# Side-chain changes in a minibinder against head completion protein gp16

The target is head completion protein gp16 from unclassified Caudoviricetes: MYEEFPDVITFQSYVEQSNGEGGKTYKWVDEFTAAAHVQPISQEEYYKAQQLQTPIGYNIYTPYDDRIDKKMRVIYRGKIVTFIGDPVDLSGLQEITRIKGKEDGAYVG

The starting design is a 90-residue minibinder: MSREVREIAELLSEGRGSEELAQDIAILVKVWVRNYDDPSEFARNMIRQLLRNHGLPPPGSEEGEAELARKVEELLRRAKEEYLREKRAQ

The predicted pose of the binder on its target:
């Protein structure tokens, strides 16, 4: 784990599950875990969001990984965080990805 | 660590940058000093690009480019010193 990335996050995809009898279900499955630095967007917005019970926004910094796709979601400390827009290769050198996310409520495993 | 690095990152944005821009620069610089022996050459180019992406004007003169280079070198130096202090404390 990188010292700059003390948090652990899990990326999930929404995938079709075959039951072998022709029926289909869909569920979120873990794709991989990553080290990350997770921060609320601002302290003022954090407090305002808590007061108004609105979703908390986060900046997530994680090592570059081309598997990251905005159709995924992130699990952070049991919370579901969904992407706001595309992940960004900050330097353009495939070193660090920044993900803007918002809290979606309770974790659903 | 982040206070000293963030102060210089805020200076690079001329005090008008977002908290997000300063945090982006601080994270990148910390990663660069850990992973590269001499990141100076590409760091200037990448930080200039980050500033442009946030709508900040690039330096328009040789003097402005030299000032950018000087601030980037100070950023890298402070981040390296901070990293070495943390390494010794472990």
């Amino acid at each position: 784990m990188y010292e700059e990335f003390p948090d652990v996050i899990t990326f999930q995809s929404y995938v079709e599950q075959s039951n072998g009898e022709g029926g289909k279900t869909y569920k979120w499955v873990d794709e991989f875990t990553a080290a990350a630095h997770v921060q609320p967007i601002s302290q003022e917005e954090y407090y305002k969001a808590q007061q108004l019970q609105t979703p908390i926004g986060y900046n997530i910094y994680t090592p570059y990984d081309d598997r990251i796709d905005k159709k995924m979601r992130v699990i952070y400390r049991g919370k579901i965080v969904t992407f706001i827009g595309d992940p960004v290769d900050l330097s353009g050198l495939q070193e660090i990805t920044r993900i803007k996310g918002k809290e979606d409520g309770a974790y659903v495993g | 660590m982040s206070r000293e690095v963030r102060e210089i990152a805020e200076l690079l944005s001329e005090g008008r940058g977002s908290e997000e821009l300063a945090q982006d620069i601080a994270i990148l610089v910390k990663v660069w000093v850990r992973n590269y022996d001499d990141p100076s050459e590409f760091a200037r180019n990448m930080i200039r690009q980050l500033l442009r992406n946030h709508g900040l004007p690039p330096p328009g003169s040789e003097e402005g480019e030299a000032e950018l280079a000087r601030k980037v070198e100070e950023l890298l130096r402070r981040a390296k010193e901070e990293y070495l202090r943390e390494k010794r404390a472990q």

The target site combines strand residues, including His37, Tyr61, Ile96, Arg98 and Lys100, with loops bearing the acidic Glu4 and Glu95 and the hydrophobic Leu90 and Leu93. The starting binder engages it mainly through helix 2, with help from helix 3. All structures here are computed, and every statement about binding rests on a prediction, not a measurement. Each round makes changes to the best binder so far, called the template.

## 1. Positions 24 and 28

Phenylalanine in place of Asp24, with alanine in place of Leu28, is expected to reduce affinity. In the template, Asp24 hydrogen-bonds to target Tyr61 and forms a salt bridge with target Arg98, while Leu28 rests against target Leu90 and Ile96. The variant cannot be placed reliably and is dropped. Losing either the carboxylate or the leucine's bulk could be responsible.

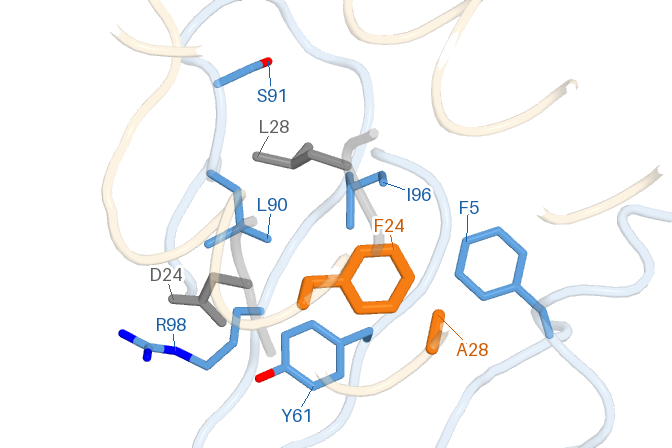
Phenylalanine and alanine in place of Asp24 and Leu28 near target Tyr61, Leu90 and Arg98, with old side chains gray, new ones orange and target residues blue. These views use one predicted model apiece and draw its polar contacts as dashes; the text counts only contacts that most of the models share.

## 2. Positions 41 and 49

Leucine in place of Glu41 and serine in place of Gln49 are expected to enhance affinity, and both enter the template. Gln49 only grazes target Ser91, whereas Ser49 hydrogen-bonds to the backbone of target Asp89 and Leu90. Position 41 has no consistent contact before or after. The binder shifts, its Gln23 gaining a hydrogen bond to target Asn59 and its Glu20 losing a salt bridge to target Arg98. The short serine may let helix 3 approach the loop, though neither change is tested alone.

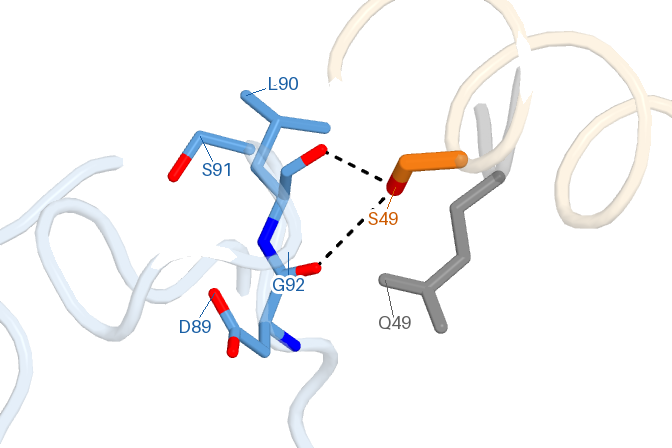
Serine in place of Gln49 beside target Asp89 and Leu90, with the old binder superposed on the new pose.

## 3. Position 24

Glutamate in place of Asp24 is expected to reduce affinity, so the template stands. No dependable binding geometry emerges. Because the charge is preserved, the extra methylene probably fits less well among target Tyr61, Leu90 and Arg98, all of which the aspartate touches.

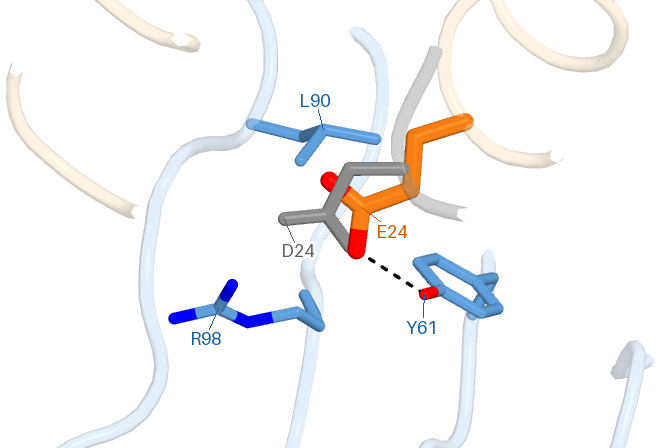
Glutamate in place of Asp24 among target Tyr61, Leu90 and Arg98.

## 4. Positions 24 and 28

Asparagine in place of Asp24, paired with glutamate in place of Leu28, is expected to reduce affinity sharply. Neither is kept, and the variant's placement is too uncertain to assign contacts. Asparagine lacks the charge that pairs with target Arg98, and glutamate introduces one where leucine meets target Leu90 and Ser91. Both could be costly.

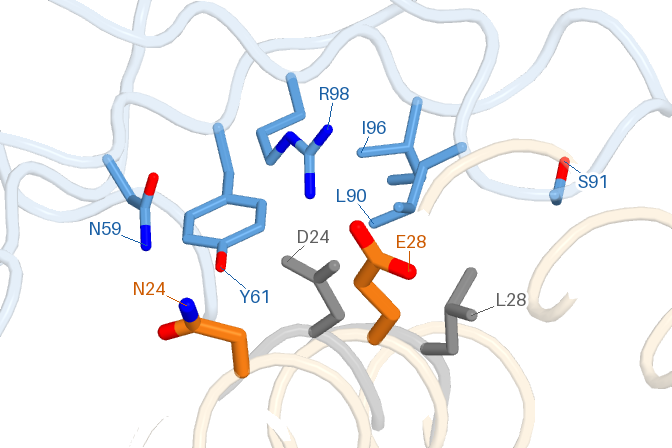
Asparagine and glutamate in place of Asp24 and Leu28, overlaid on the earlier pose near target Tyr61, Leu90 and Arg98.

## 5. Positions 27 and 53

With methionine in place of Ile27 and tyrosine in place of Asn53, enhanced affinity is expected, and the pair is carried forward. Met27 retains isoleucine's contacts with target His37 and Tyr61 and also reaches Ile96. Tyr53, like the asparagine, lies against target Val88. A flexible chain at 27 or a broad ring at 53 may cover more hydrophobic surface.

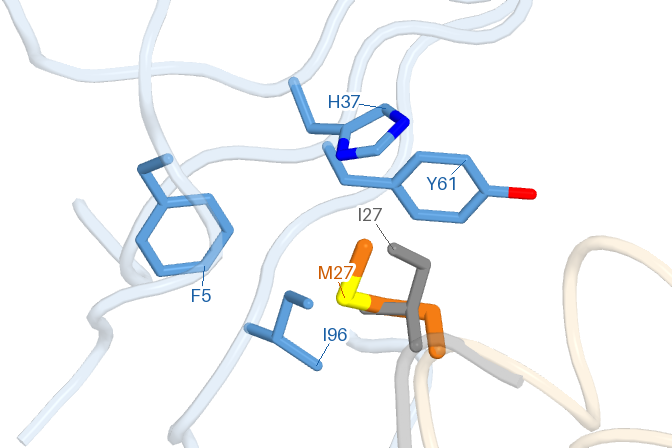
Methionine in place of Ile27 near target Phe5, His37, Tyr61 and Ile96.

## 6. Positions 24 and 35

Glutamate in place of Asp24 and glutamine in place of Asn35 are expected to reduce affinity greatly, and are discarded. The variant has no trustworthy pose. Asn35 has no regular partner in the template, so suspicion falls on disturbing Asp24's bonds to target Tyr61 and Arg98. Round 3 supports this, although glutamine may add to the loss.

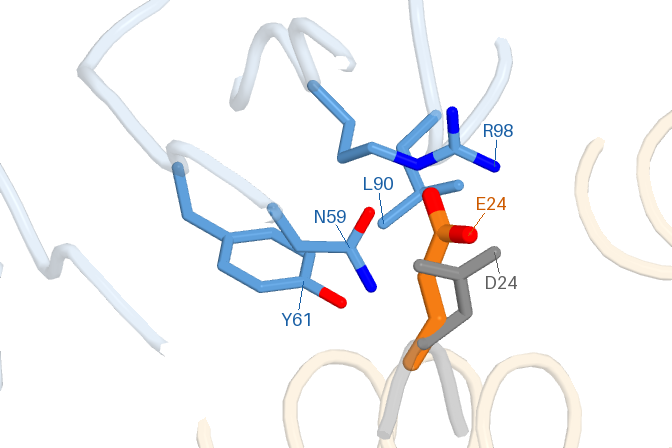
Glutamate in place of Asp24, overlaid on the earlier pose near target Tyr61 and Arg98.

## 7. Positions 32 and 45

Phenylalanine in place of Trp32, together with glutamate in place of Asn45, is expected to enhance affinity. This becomes the template. Neither ring at 32 engages the target consistently, and position 45 touches target Leu93 either way, so local contacts do not explain the gain. Elsewhere, binder Met27 now meets target Glu4, and binder Phe42 meets target Ser91.

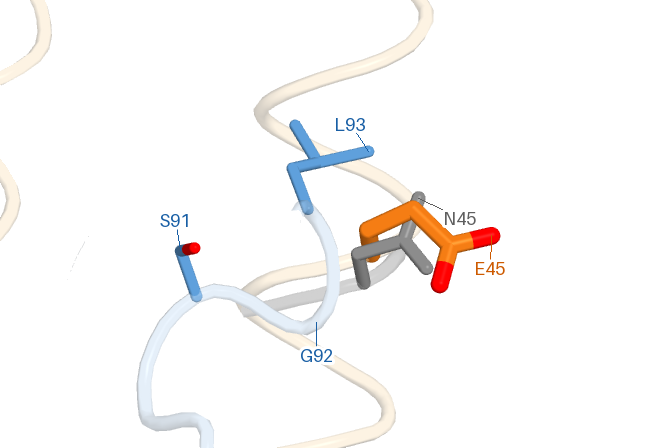
Glutamate in place of Asn45 beside target Ser91, Gly92 and Leu93.

## 8. Positions 19 and 31

Arginine in place of Glu19 and alanine in place of Val31 are expected to reduce affinity, leaving the template as it is. Position 19 still touches target Ser42, and 31 still touches target Ile96. However, binder Met27 loses Ile96, and binder Glu20 and Gln23 lose contacts with target Ile41 and Pro40, respectively. Alanine may support the surrounding packing less well, but arginine's share is unknown.

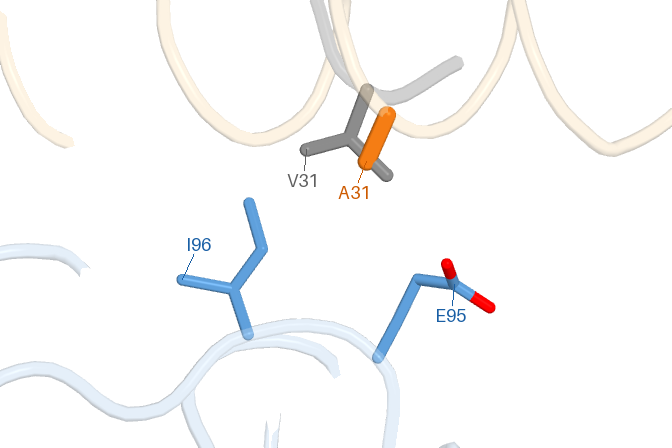
Alanine in place of Val31 beside target Glu95 and Ile96.

## 9. Positions 27 and 53

Phenylalanine in place of Met27, with histidine in place of Tyr53, leaves expected affinity about the same, and neither is adopted. Phe27 covers the same target residues as methionine: Glu4, Phe5, His37, Tyr61 and Ile96. His53 stays against target Val88. Both sites appear to tolerate these rings.

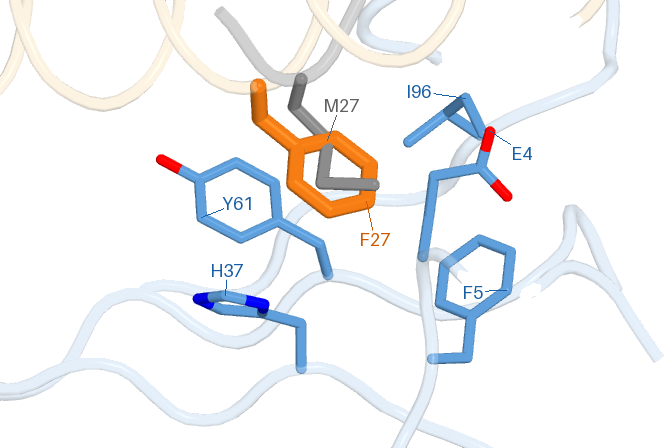
Phenylalanine in place of Met27 among target Glu4, Phe5, His37, Tyr61 and Ile96.

## 10. Positions 19 and 23

For phenylalanine in place of Glu19 and histidine in place of Gln23, little difference in affinity is predicted, so the template remains. Phe19 loses contact with target Ser42. His23 hydrogen-bonds to target Gln39, replacing glutamine's bonds to target Asn59 and the Pro40 and Ile41 backbone. This polar region seems to accept alternative arrangements.

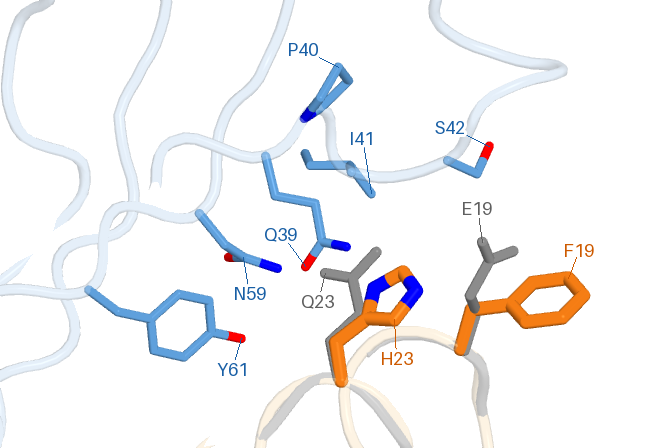
Histidine and phenylalanine in place of Gln23 and Glu19 near target Gln39, Ser42 and Asn59.

## 11. Positions 19 and 27

Lysine in place of Glu19 and leucine in place of Met27 are expected to reduce affinity and are set aside. Lys19 still meets target Ser42. Leu27 keeps target His37, Tyr61 and Ile96 but misses Glu4 and Phe5. Its shorter reach may matter, as may a positive charge at 19, a feature shared with round 8.

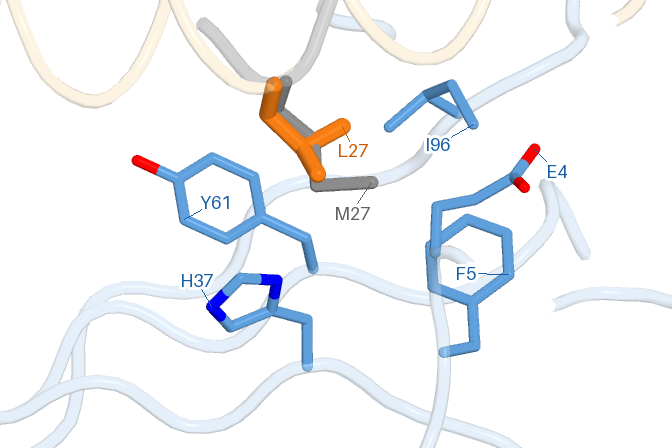
Leucine in place of Met27 near target Glu4, Phe5, His37, Tyr61 and Ile96.

## 12. Positions 19 and 36

Alanine in place of Glu19 and phenylalanine in place of Tyr36 are expected to leave affinity essentially level, and are not retained. Ala19 only brushes target Ser42. In the binder's loop, Phe36 still leans on target Glu95 but cannot hydrogen-bond to it, suggesting that the tyrosine hydroxyl is dispensable.

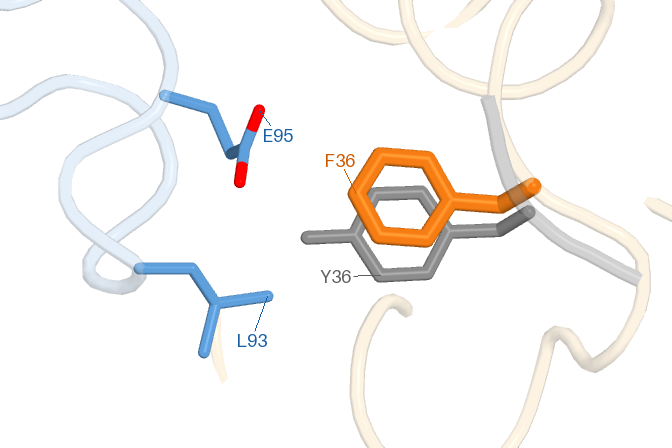
Phenylalanine in place of Tyr36 beside target Leu93 and Glu95.

## 13. Positions 24 and 45

Glutamate in place of Asp24, combined with tyrosine in place of Glu45, is expected to reduce affinity; the template stands. Glu24 preserves side-chain bonds to target Tyr61 and Arg98, and Tyr45 touches target Gly92 as well as Leu93. Yet position 24 loses its backbone hydrogen bond to Tyr61, and binder Gln23 loses bonds to target Pro40 and Asn59, while binder Glu20 picks up Asn59 and Arg98. The longer acid may distort this polar network, though tyrosine could also contribute.

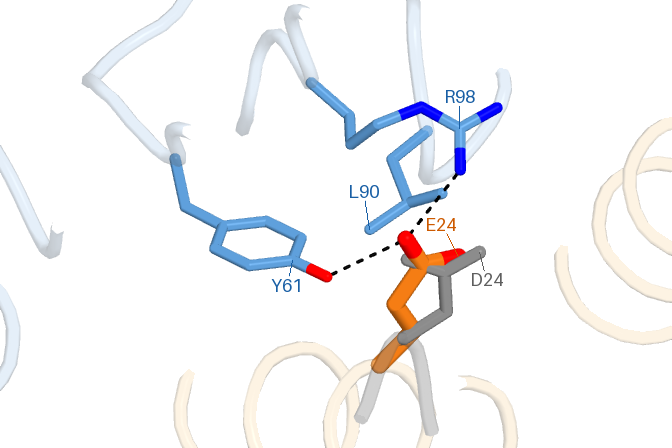
Glutamate in place of Asp24 beside target Tyr61, Leu90 and Arg98.

## 14. Position 53

Methionine in place of Tyr53 is expected to reduce affinity, so tyrosine stays. Met53 keeps target Val88 and adds Leu90, but contacts along helix 2 suffer: Glu20 leaves target Ile41, Gln23 loses its bond to target Pro40, and Asp24 loses its backbone bond to target Tyr61. A local gain apparently comes at the expense of the wider fit.

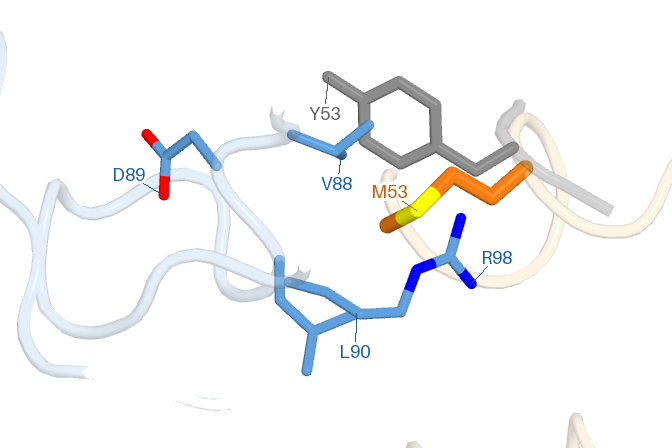
Methionine in place of Tyr53 near target Val88 and Leu90.

## 15. Position 35

Arginine in place of Asn35 is expected to enhance affinity and joins the template. Asparagine scarcely reaches target Glu4, whereas arginine forms a salt bridge with it and lies against target Tyr2. Length and positive charge plausibly suit this acidic loop, and here the change is tested alone.

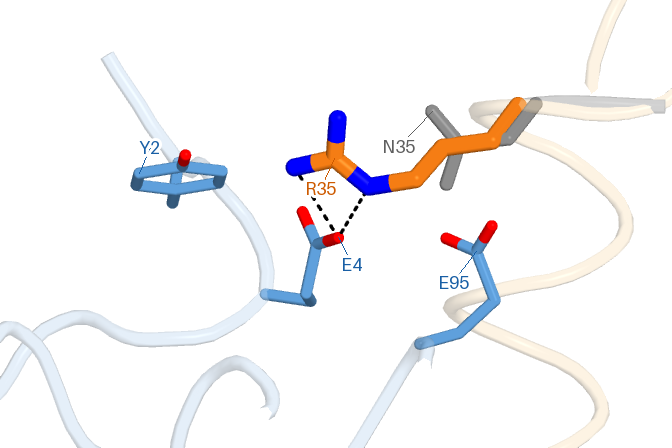
Arginine in place of Asn35 near target Tyr2, Glu4 and Glu95.

## 16. Positions 20 and 37

Aspartate in place of Glu20 and phenylalanine in place of Asp37 make no clear difference to predicted affinity, and neither is kept. Asp20 maintains the salt bridge to target Lys100 and adds a hydrogen bond to target Asn59. Binder position 37 has no lasting contact in either form.

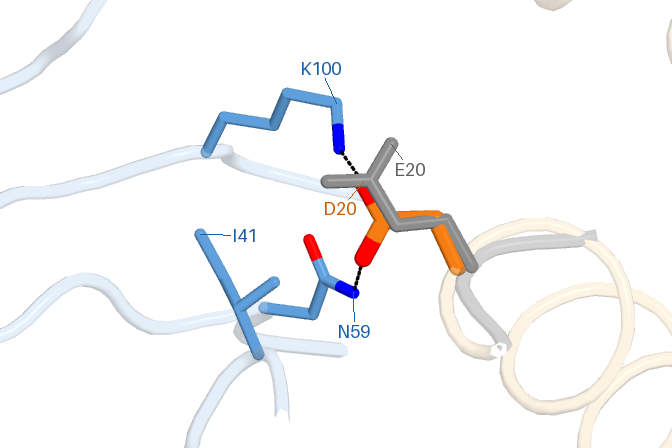
Aspartate in place of Glu20 near target Ile41, Asn59 and Lys100.

## The resulting design

The best design overall comes from round 15: MSREVREIAELLSEGRGSEELAQDIAMLVKVFVRRYDDPSLFAREMIRSLLRYHGLPPPGSEEGEAELARKVEELLRRAKEEYLREKRAQ

It carries Met27, Phe32, Arg35, Leu41, Glu45, Ser49 and Tyr53. Its interface is modelled with confidence, and its predicted affinity is far above that of the start.

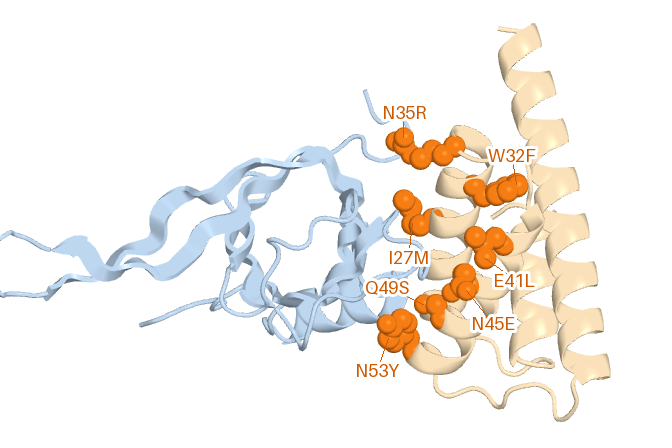
The final complex, with the target pale blue, the binder pale orange and side chains that differ from the start as orange spheres.

## What the target asks of a binder

The predictions favor an interface centred on binder helix 2, with aspartate at 24 pairing with target Tyr61 and Arg98. Beside it, they favor a long or aromatic hydrophobic residue at 27 spanning target Phe5, His37, Tyr61 and Ile96, supported by binder Leu28 and Val31. Charges complement the surroundings: an acid at 20 faces target Lys100, and arginines at 34 and 35 face target Glu4. On helix 3, the preferred design sets Leu41, Phe42 and Glu45 against target Leu93, a small hydrogen-bonding serine at 49 against the target Leu90 backbone, and a ring at 53 against target Val88.

Binder positions 23, 36 and 37 appear more permissive. The predictions argue against lengthening Asp24 or placing methionine at 53. From paired changes only, they also discourage removing the charge at 24, shrinking 28 or 31, and introducing an acid at 28, leucine at 27 or a positive charge at 19.